The target is a CarD family transcriptional protein from Erysipelotrichaceae bacterium, possibly a single domain of it.

Target sequence: METCLTCKSPLCISHIRLFRTLSEKQQALIVANVIRIPLKKGEIFIHEQEPLSSFVVINRGRFKAYNDTIDGRRNVVYFYRSGDFFGENCLFHPVDSPFTVECVEDGSLCTIPSDIMHRLIQQDHDLSFALLAGLSYRIEALEDEIKSVHVERLENRLYGLLKSLELDYGVVRNGERIIRLPLSQEEMASRLGSSREAISRTLKKMENAGKIRILAHKEILLP

Starting binder sequence: MRRRIDDPEYFEEVLKILFSKIERLVKLLKEAKNSNGNVSDTMREIVFELMEVEEDLFELKLGNR

Modelled complex:
């Protein structure tokens, strides 16, 4: 069981960054109400759609949060490590967990009743700021992921357009099939709802990945 | 009639909604950091919008396959 290096209590929270700036009185309130739950690799803390009434901080180990798709595929949304948190959505009203949370590396979670955390947030601006900082990192990560999904969608649509053009405008030269493009990059951008610059960058990315080879003006080889 | 994420028009609509929600989240974060008052209400709104972004992004990821 992990203990605080300073106070030697297994329930000490002073090592948790989120709570570091709390007064001794406020830390004692958390310690008096915290439940520490040890988990081993593969164990599940909470299943998607199960009631969640506690704010949860990763004390030790590593965890993942995920949804399962209708077809049985797994969408891992977050990876958590010591000091990370979840369950902030239950601070304001009862919720069902939007994710399954599973232990990836042996550790423990600190659960804190949501009403206690809500009261502390109202009393302590530094705690509120620390929570906002944590949420800010998540928002940035989600924004990056949204941009990545958008780029991947354009690449797939552009490749699909090239494959369709190969059927009608493909010629064979030296045993290789080459597309003589009937569209400018600007026209391809218009057709795909994008910009010419985005098309140009995407074509170059596809060539660097070996998915196409750009030959002469308006000539593309699909390997 | 249910819209599908593999419909290019619907995909773009969800994308636009997602970027709009991100822009709103950034605005709310700035308000919360500059506030001397009711941070709890702003934080509640951030948490709600974040949950919606997570759900919509999951749907986009299904359609990107």
């Amino acid at each position: 069981m992990e203990t605080c290096l300073t106070c030697k209590s297994p329930l000490c929270i002073s090592h948790i960054r989120l709570f570091r700036t709390l007064s001794e009185k406020q830390q004692a309130l958390i310690v008096a109400n915290v439940i520490r739950i040890p988990l081993k690799k593969g164990e599940i803390f909470i299943h998607e759609q199960e009631p969640l009434s506690s704010f949860v901080v990763i004390n030790r180990g590593r965890f993942k949060a995920y949804n399962d798709t209708i077809d049985g595929r797994r969408n891992v949304v977050y990876f958590y490590r010591s000091g990370d948190f979840f369950g902030e959505n239950c601070l304001f009203h009862p919720v069902d967990s939007p994710f399954t949370v599973e232990c990836v590396e042996d550790g423990s979670l600190c659960t804190i009743p949501s009403d206690i955390m809500h009261r502390l947030i109202q009393q302590d601006h530094d705690l509120s700021f620390a929570l906002l900082a944590g949420l800010s990192y998540r928002i940035e990560a989600l924004e990056d992921e949204i941009k990545s999904v958008h780029v991947e969608r354009l690449e797939n649509r552009l490749y699909g357009l090239l494959k369709s053009l190969e059927l009608d405008y493909g010629v064979v030269r030296n045993g290789e099939r080459i597309i003589r493009l009937p569209l400018s990059q600007e026209e391809m951008a218009s057709r795909l709802g994008s910009s010419r610059e985005a098309i140009s960058r995407t074509l170059k990315k596809m060539e660097n990945a070996g998915k196409i080879r750009i030959l002469a003006h308006k000539e593309i080889l699909l390997p | 009639m249910r819209r599908r994420i593999d419909d290019p028009e619907y995909f773009e609509e969800v994308l636009k909604i997602l970027f709009s929600k991100i822009e709103r989240l950034v605005k709310l974060l700035k308000e919360a950091k500059n506030s001397n008052g009711n941070v709890s209400d702003t934080m509640r709104e951030i948490v709600f919008e974040l949950m919606e972004v997570e759900e919509d992004l999951f749907e986009l990821k299904l359609g990107n396959r």

All structures and outcomes here are computed predictions, not laboratory measurements.

## Variant 1: Leu29Lys

The parent, meaning the best design so far, is initially the starting binder. Its Leu29, in the first helix, rests against the target's Leu132, Ser136 and Ile139. Is predicted binding stronger or weaker with Leu29Lys?

Result: Much weaker, with no reliable bound structure predicted. Lysine probably brings a charge into a largely nonpolar patch, where little can make up for the water it must shed. The parent stays.

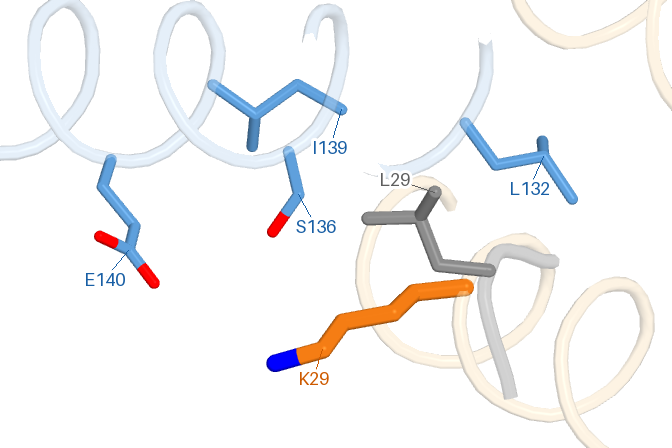
Leu29Lys overlaid on the parent's pose near target Leu132, Ser136, Ile139 and Glu140, with the old side chain gray, the new one orange and target residues blue. Each close-up shows one of several predicted models, with close polar atoms joined by dashes; the description keeps to bonds found in a majority of the models.

## Variant 2: Leu57Pro

In the binder's second helix, Leu57 lies against target Glu145 and Ile146. Is Leu57Pro predicted to be a stronger binder?

Result: No, a far weaker one, and its placement becomes uncertain. Proline lacks the amide hydrogen needed for helical hydrogen bonding, so it likely distorts the helix as well as removing leucine's contacts. Leu57 is retained.

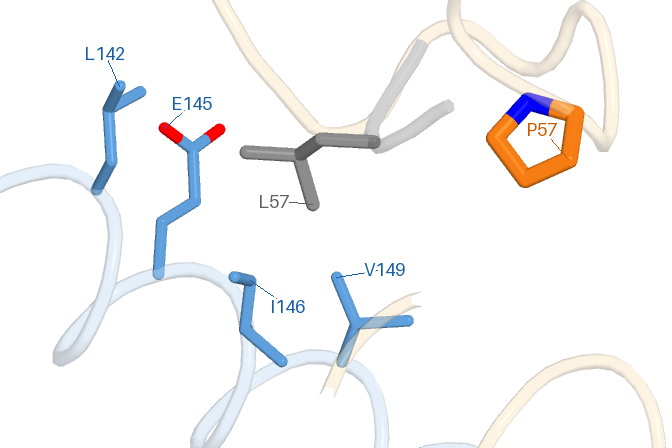
Leu57Pro laid onto the parent's pose, with target Leu142, Glu145, Ile146 and Val149.

## Variant 3: Ile46Leu

Binder Ile46, in the second helix, only grazes target Leu132, Leu135 and Ile139. What is the predicted effect of Ile46Leu on binding?

Result: Strongly negative, with no dependable model of the complex. The slight original contacts do not explain so large a loss. Leucine branches one carbon farther from the backbone, which may disturb packing between the binder's own helices. Ile46 stays.

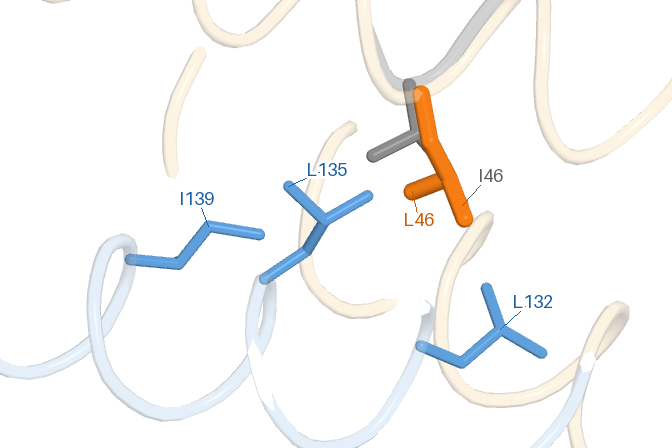
Ile46Leu superimposed on the parent's pose beside target Leu132, Leu135 and Ile139.

## Variant 4: Asp6Glu

Asp6, in the binder's opening loop, hydrogen-bonds through its backbone to target Arg153. Does Asp6Glu make modelled binding stronger or weaker?

Result: Neither; it is about equal. Glu6 makes the same backbone bond and keeps the negative charge, so the extra side-chain length probably matters little. The change is not carried forward.

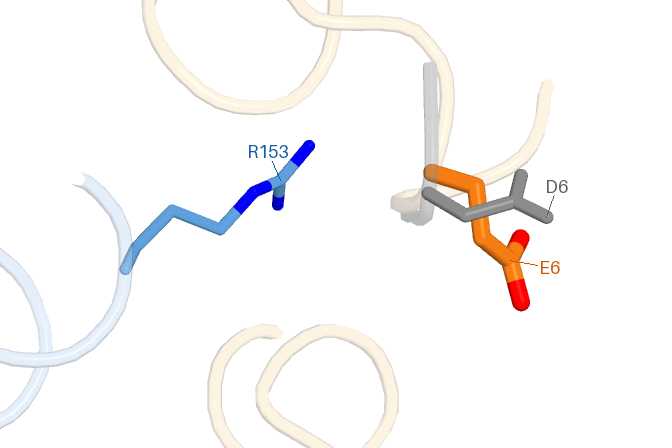
Asp6Glu beside target Arg153.

## Variant 5: Leu29Ala

Binder Leu29 is again the site, with its first-helix contacts to target Leu132, Ser136 and Ile139. Is the Leu29Ala variant expected to bind more strongly?

Result: No, much more weakly, and no convincing pose emerges. Alanine suits helices and has no charge, but is probably too short to cover this patch. Together with the lysine variant, this suggests a need for both bulk and nonpolar character. The parent keeps Leu29.

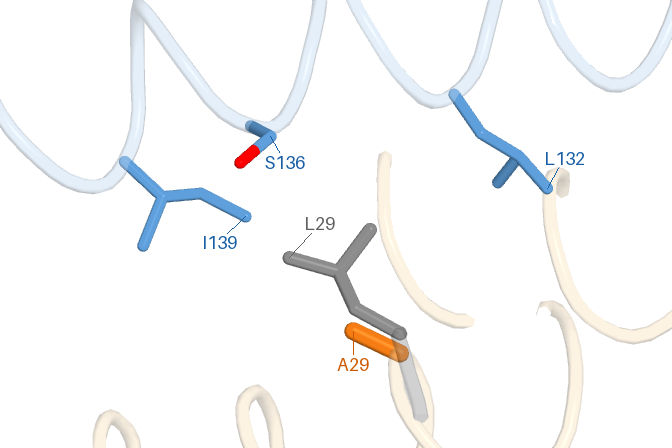
Leu29Ala laid onto the parent's pose, facing target Leu132, Ser136 and Ile139.

## Variant 6: Arg44His

Arg44, in the binder's second helix, leans on Phe92 in a target loop. What does Arg44His do to predicted binding?

Result: It harms it greatly, leaving the binding arrangement uncertain. Arginine can lay a long, flexible, positively charged chain against an aromatic ring. Histidine is shorter, stiffer and mostly neutral, and may be unable to reproduce that contact. Arg44 remains.

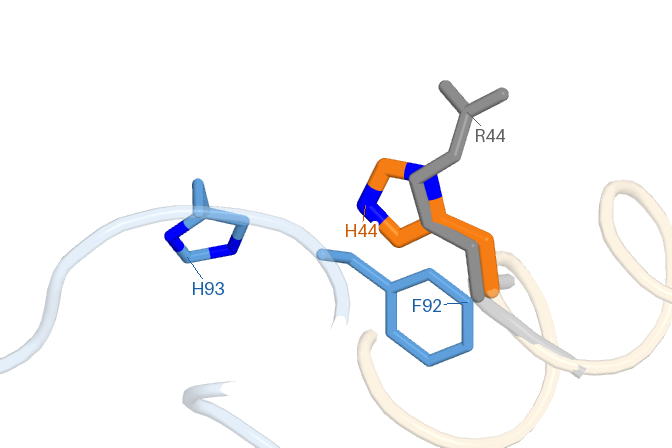
Arg44His near target Phe92 and His93.

## Variant 7: Val47Lys

One helical turn along, binder Val47 nestles against target Glu88, Asn89 and Phe92. Which describes predicted binding with Val47Lys, stronger or weaker?

Result: Far weaker, and the complex cannot be modelled with confidence. Although Glu88 offers an opposite charge, lysine is probably too long for the space that valine fills. The parent is unchanged.

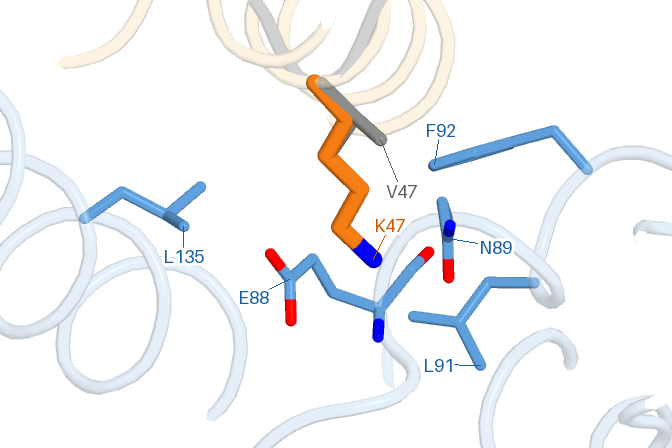
Val47Lys overlaid on the parent's pose among target Glu88, Asn89, Leu91, Phe92 and Leu135.

## Variant 8: Arg44Lys

The parent still has Arg44 of its second helix lying against target Phe92. Is Arg44Lys a stronger binder in the prediction?

Result: No, it is expected to bind about as well. Lys44 also rests on Phe92. Since lysine substitutes and histidine does not, length, flexibility or positive charge seems to matter more than arginine's particular end group. With no gain, Arg44 stays.

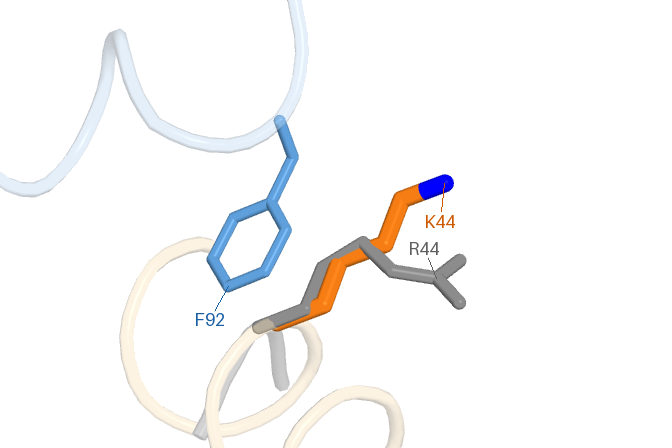
Arg44Lys against target Phe92.

## Variant 9: Met43Ile

Met43, in the binder's second helix, reaches into a mostly hydrophobic pocket formed by target Phe92, Ile121, Ser128, Leu131 and Leu132. What effect does Met43Ile have on computed binding?

Result: A positive one. Ile43 keeps these neighbors except Ile121, and elsewhere binder Asn64 stops packing against target Val149. Those losses do not explain the gain, but a stiffer, branched side chain may fit the pocket while giving up less freedom on binding. This variant becomes the parent.

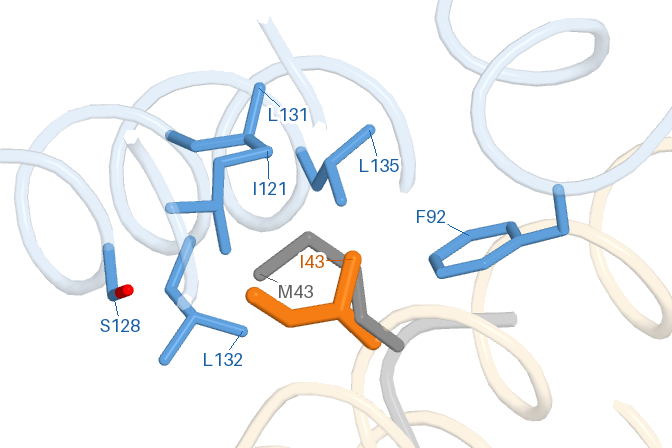
Met43Ile among target Phe92, Ile121, Ser128, Leu131, Leu132 and Leu135.

## Variant 10: Glu12Lys

Glu12, in the binder's first helix, forms a salt bridge with target Arg157 in the starting design, but in the present parent merely brushes target His150. Is modelled binding stronger or weaker after Glu12Lys?

Result: Weaker. Lys12 finds no lasting partner. The binder also loses the backbone bond from Asp6 to target Arg153, and the packing of its Val53 and Lys61 against target Leu142 and Asn75, respectively. A positive charge near the target's Arg153 and Arg157 may nudge the binder out of position. Glu12 is kept.

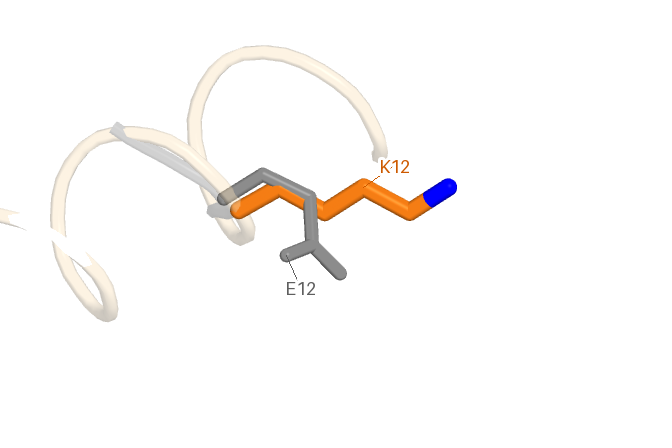
Glu12Lys with the parent laid onto the variant's pose and no target residue near enough to draw.

## Variant 11: Ser35Leu

Ser35, in the loop joining the binder's helices, makes only glancing contact with target His125. Is the Ser35Leu variant predicted to bind better?

Result: No, far worse, with no trustworthy pose. So faint a contact cannot account for this. Small, polar serine often stabilizes turns, and leucine may upset the loop that positions the helices. Ser35 stays.

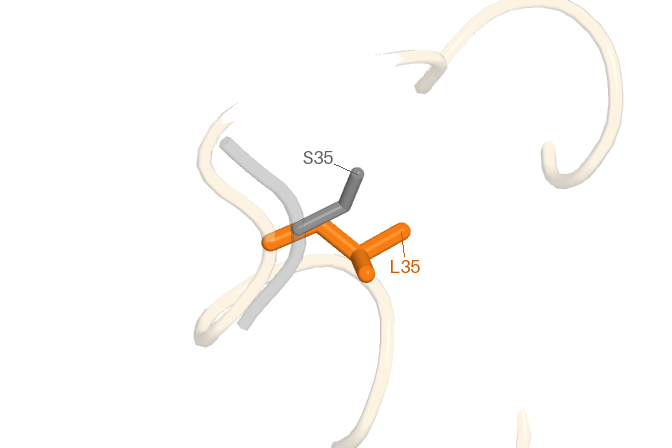
Ser35Leu, with no target residue close enough to be shown.

## Variant 12: Arg65Gln

The binder's last residue, Arg65, sits close to another positive charge, target Arg73. What is the expected effect of Arg65Gln on binding?

Result: Positive. Gln65 packs against Arg73. Being polar but neutral, glutamine likely removes the repulsion while still suiting an exposed position. This variant becomes the parent, carrying Ile43 and Gln65.

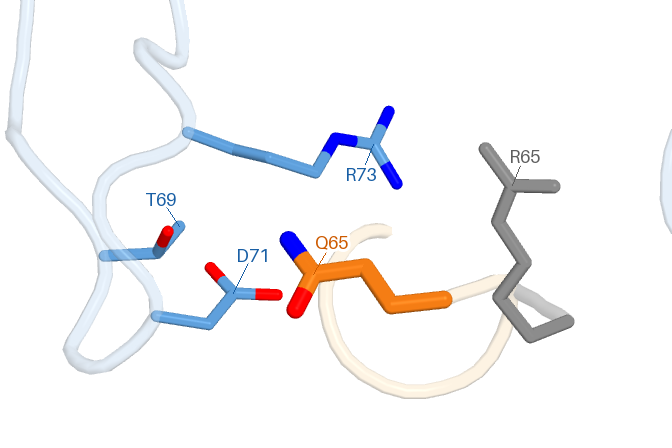
Arg65Gln near target Thr69, Asp71 and Arg73, with the previous parent laid onto the variant's pose.

## Variant 13: Leu18Tyr

Leu18, in the binder's first helix, meets target Ile146. Does Leu18Tyr give stronger or weaker predicted binding?

Result: Much weaker, and no well-defined complex is predicted. Binder Phe19, Ile22 and Leu57 also gather around Ile146, so there is probably little room for a rigid ring with a polar hydroxyl. Leu18 remains.

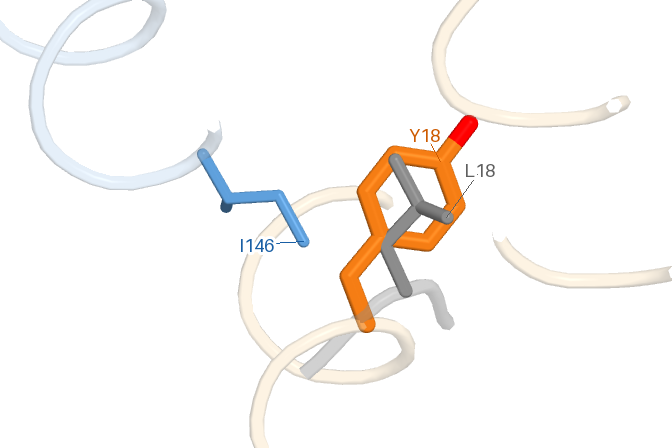
Leu18Tyr next to target Ile146.

## Variant 14: Asn38Ser

Asn38, in the loop between the binder's helices, lightly touches target Gln122. Is Asn38Ser computed to be a stronger binder?

Result: No, a weaker one. Ser38 has no persistent contact with the target. Losing so light a touch is an incomplete explanation, and asparagine may also help shape the loop. The parent keeps Asn38.

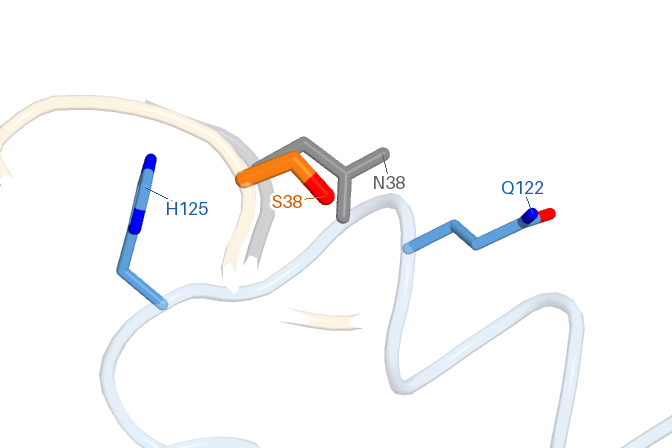
Asn38Ser with target Gln122 and His125.

## Variant 15: Val47Tyr

In the present parent, Val47 of the second helix sits against target Glu88 and Asn89. How does Val47Tyr affect predicted binding?

Result: Very negatively, leaving the pose in doubt. Lysine and tyrosine differ in chemistry but are both much larger than valine, so crowding is the simplest explanation for both outcomes. Val47 is retained.

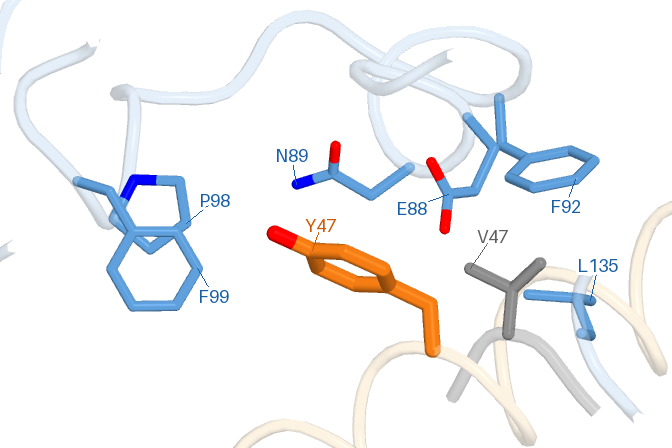
Val47Tyr among target Glu88, Asn89, Phe92, Pro98, Phe99 and Leu135.

## Variant 16: Glu54Lys

Glu54, in the binder's second helix, hydrogen-bonds to target Tyr78 and lies against both that residue and target Phe99. With Glu54Lys, is expected binding stronger or weaker?

Result: Far weaker, without a credible bound structure. Lysine cannot accept a hydrogen bond from the tyrosine hydroxyl, and its charge may be repelled by nearby target Arg138. Glu54 stays.

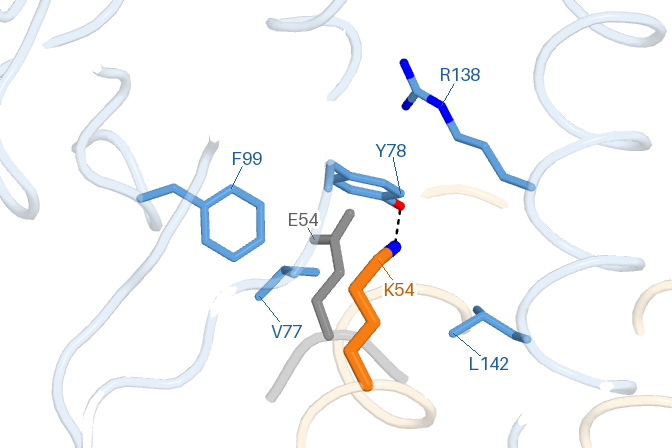
Glu54Lys beside target Val77, Tyr78, Phe99, Arg138 and Leu142.

## What the predictions favor

The best design overall is variant 12, which combines Met43Ile and Arg65Gln. It is predicted to bind far better than the starting binder, and its interface is modelled with confidence.

Final binder sequence: MRRRIDDPEYFEEVLKILFSKIERLVKLLKEAKNSNGNVSDTIREIVFELMEVEEDLFELKLGNQ

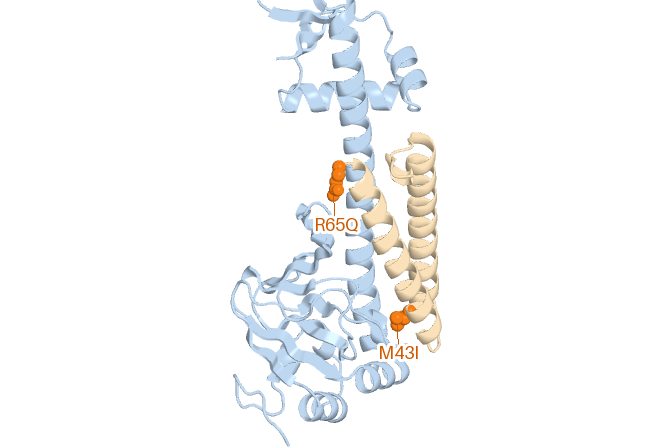
The final complex, with the target pale blue, the binder pale orange and the side chains changed from the start as orange spheres.

The predictions favor well-fitted hydrophobic side chains along the target helix running through Leu132, Ile139 and Ile146. Binder Leu18, Leu29, Ile46 and Leu57 line this surface, and every replacement tried there is costly, even leucine for isoleucine. At binder position 43, isoleucine is preferred to methionine in the pocket by target Phe92, Leu131 and Leu132. Position 47 appears to need a compact residue such as valine, and position 44 a long, positive one, arginine or lysine, against Phe92.

Among polar positions, the models favor binder Glu54 as a partner for target Tyr78, neutral Gln65 beside target Arg73, and glutamate over lysine at position 12. Binder position 6 bonds through its backbone and accepts either aspartate or glutamate. Ser35 and Asn38 in the binder's connecting loop are worth keeping despite their slight contact with the target.

The predictions argue against proline within the second helix, a charged or very small residue at position 29, large replacements at 18 and 47, and added positive charge near the target's arginines.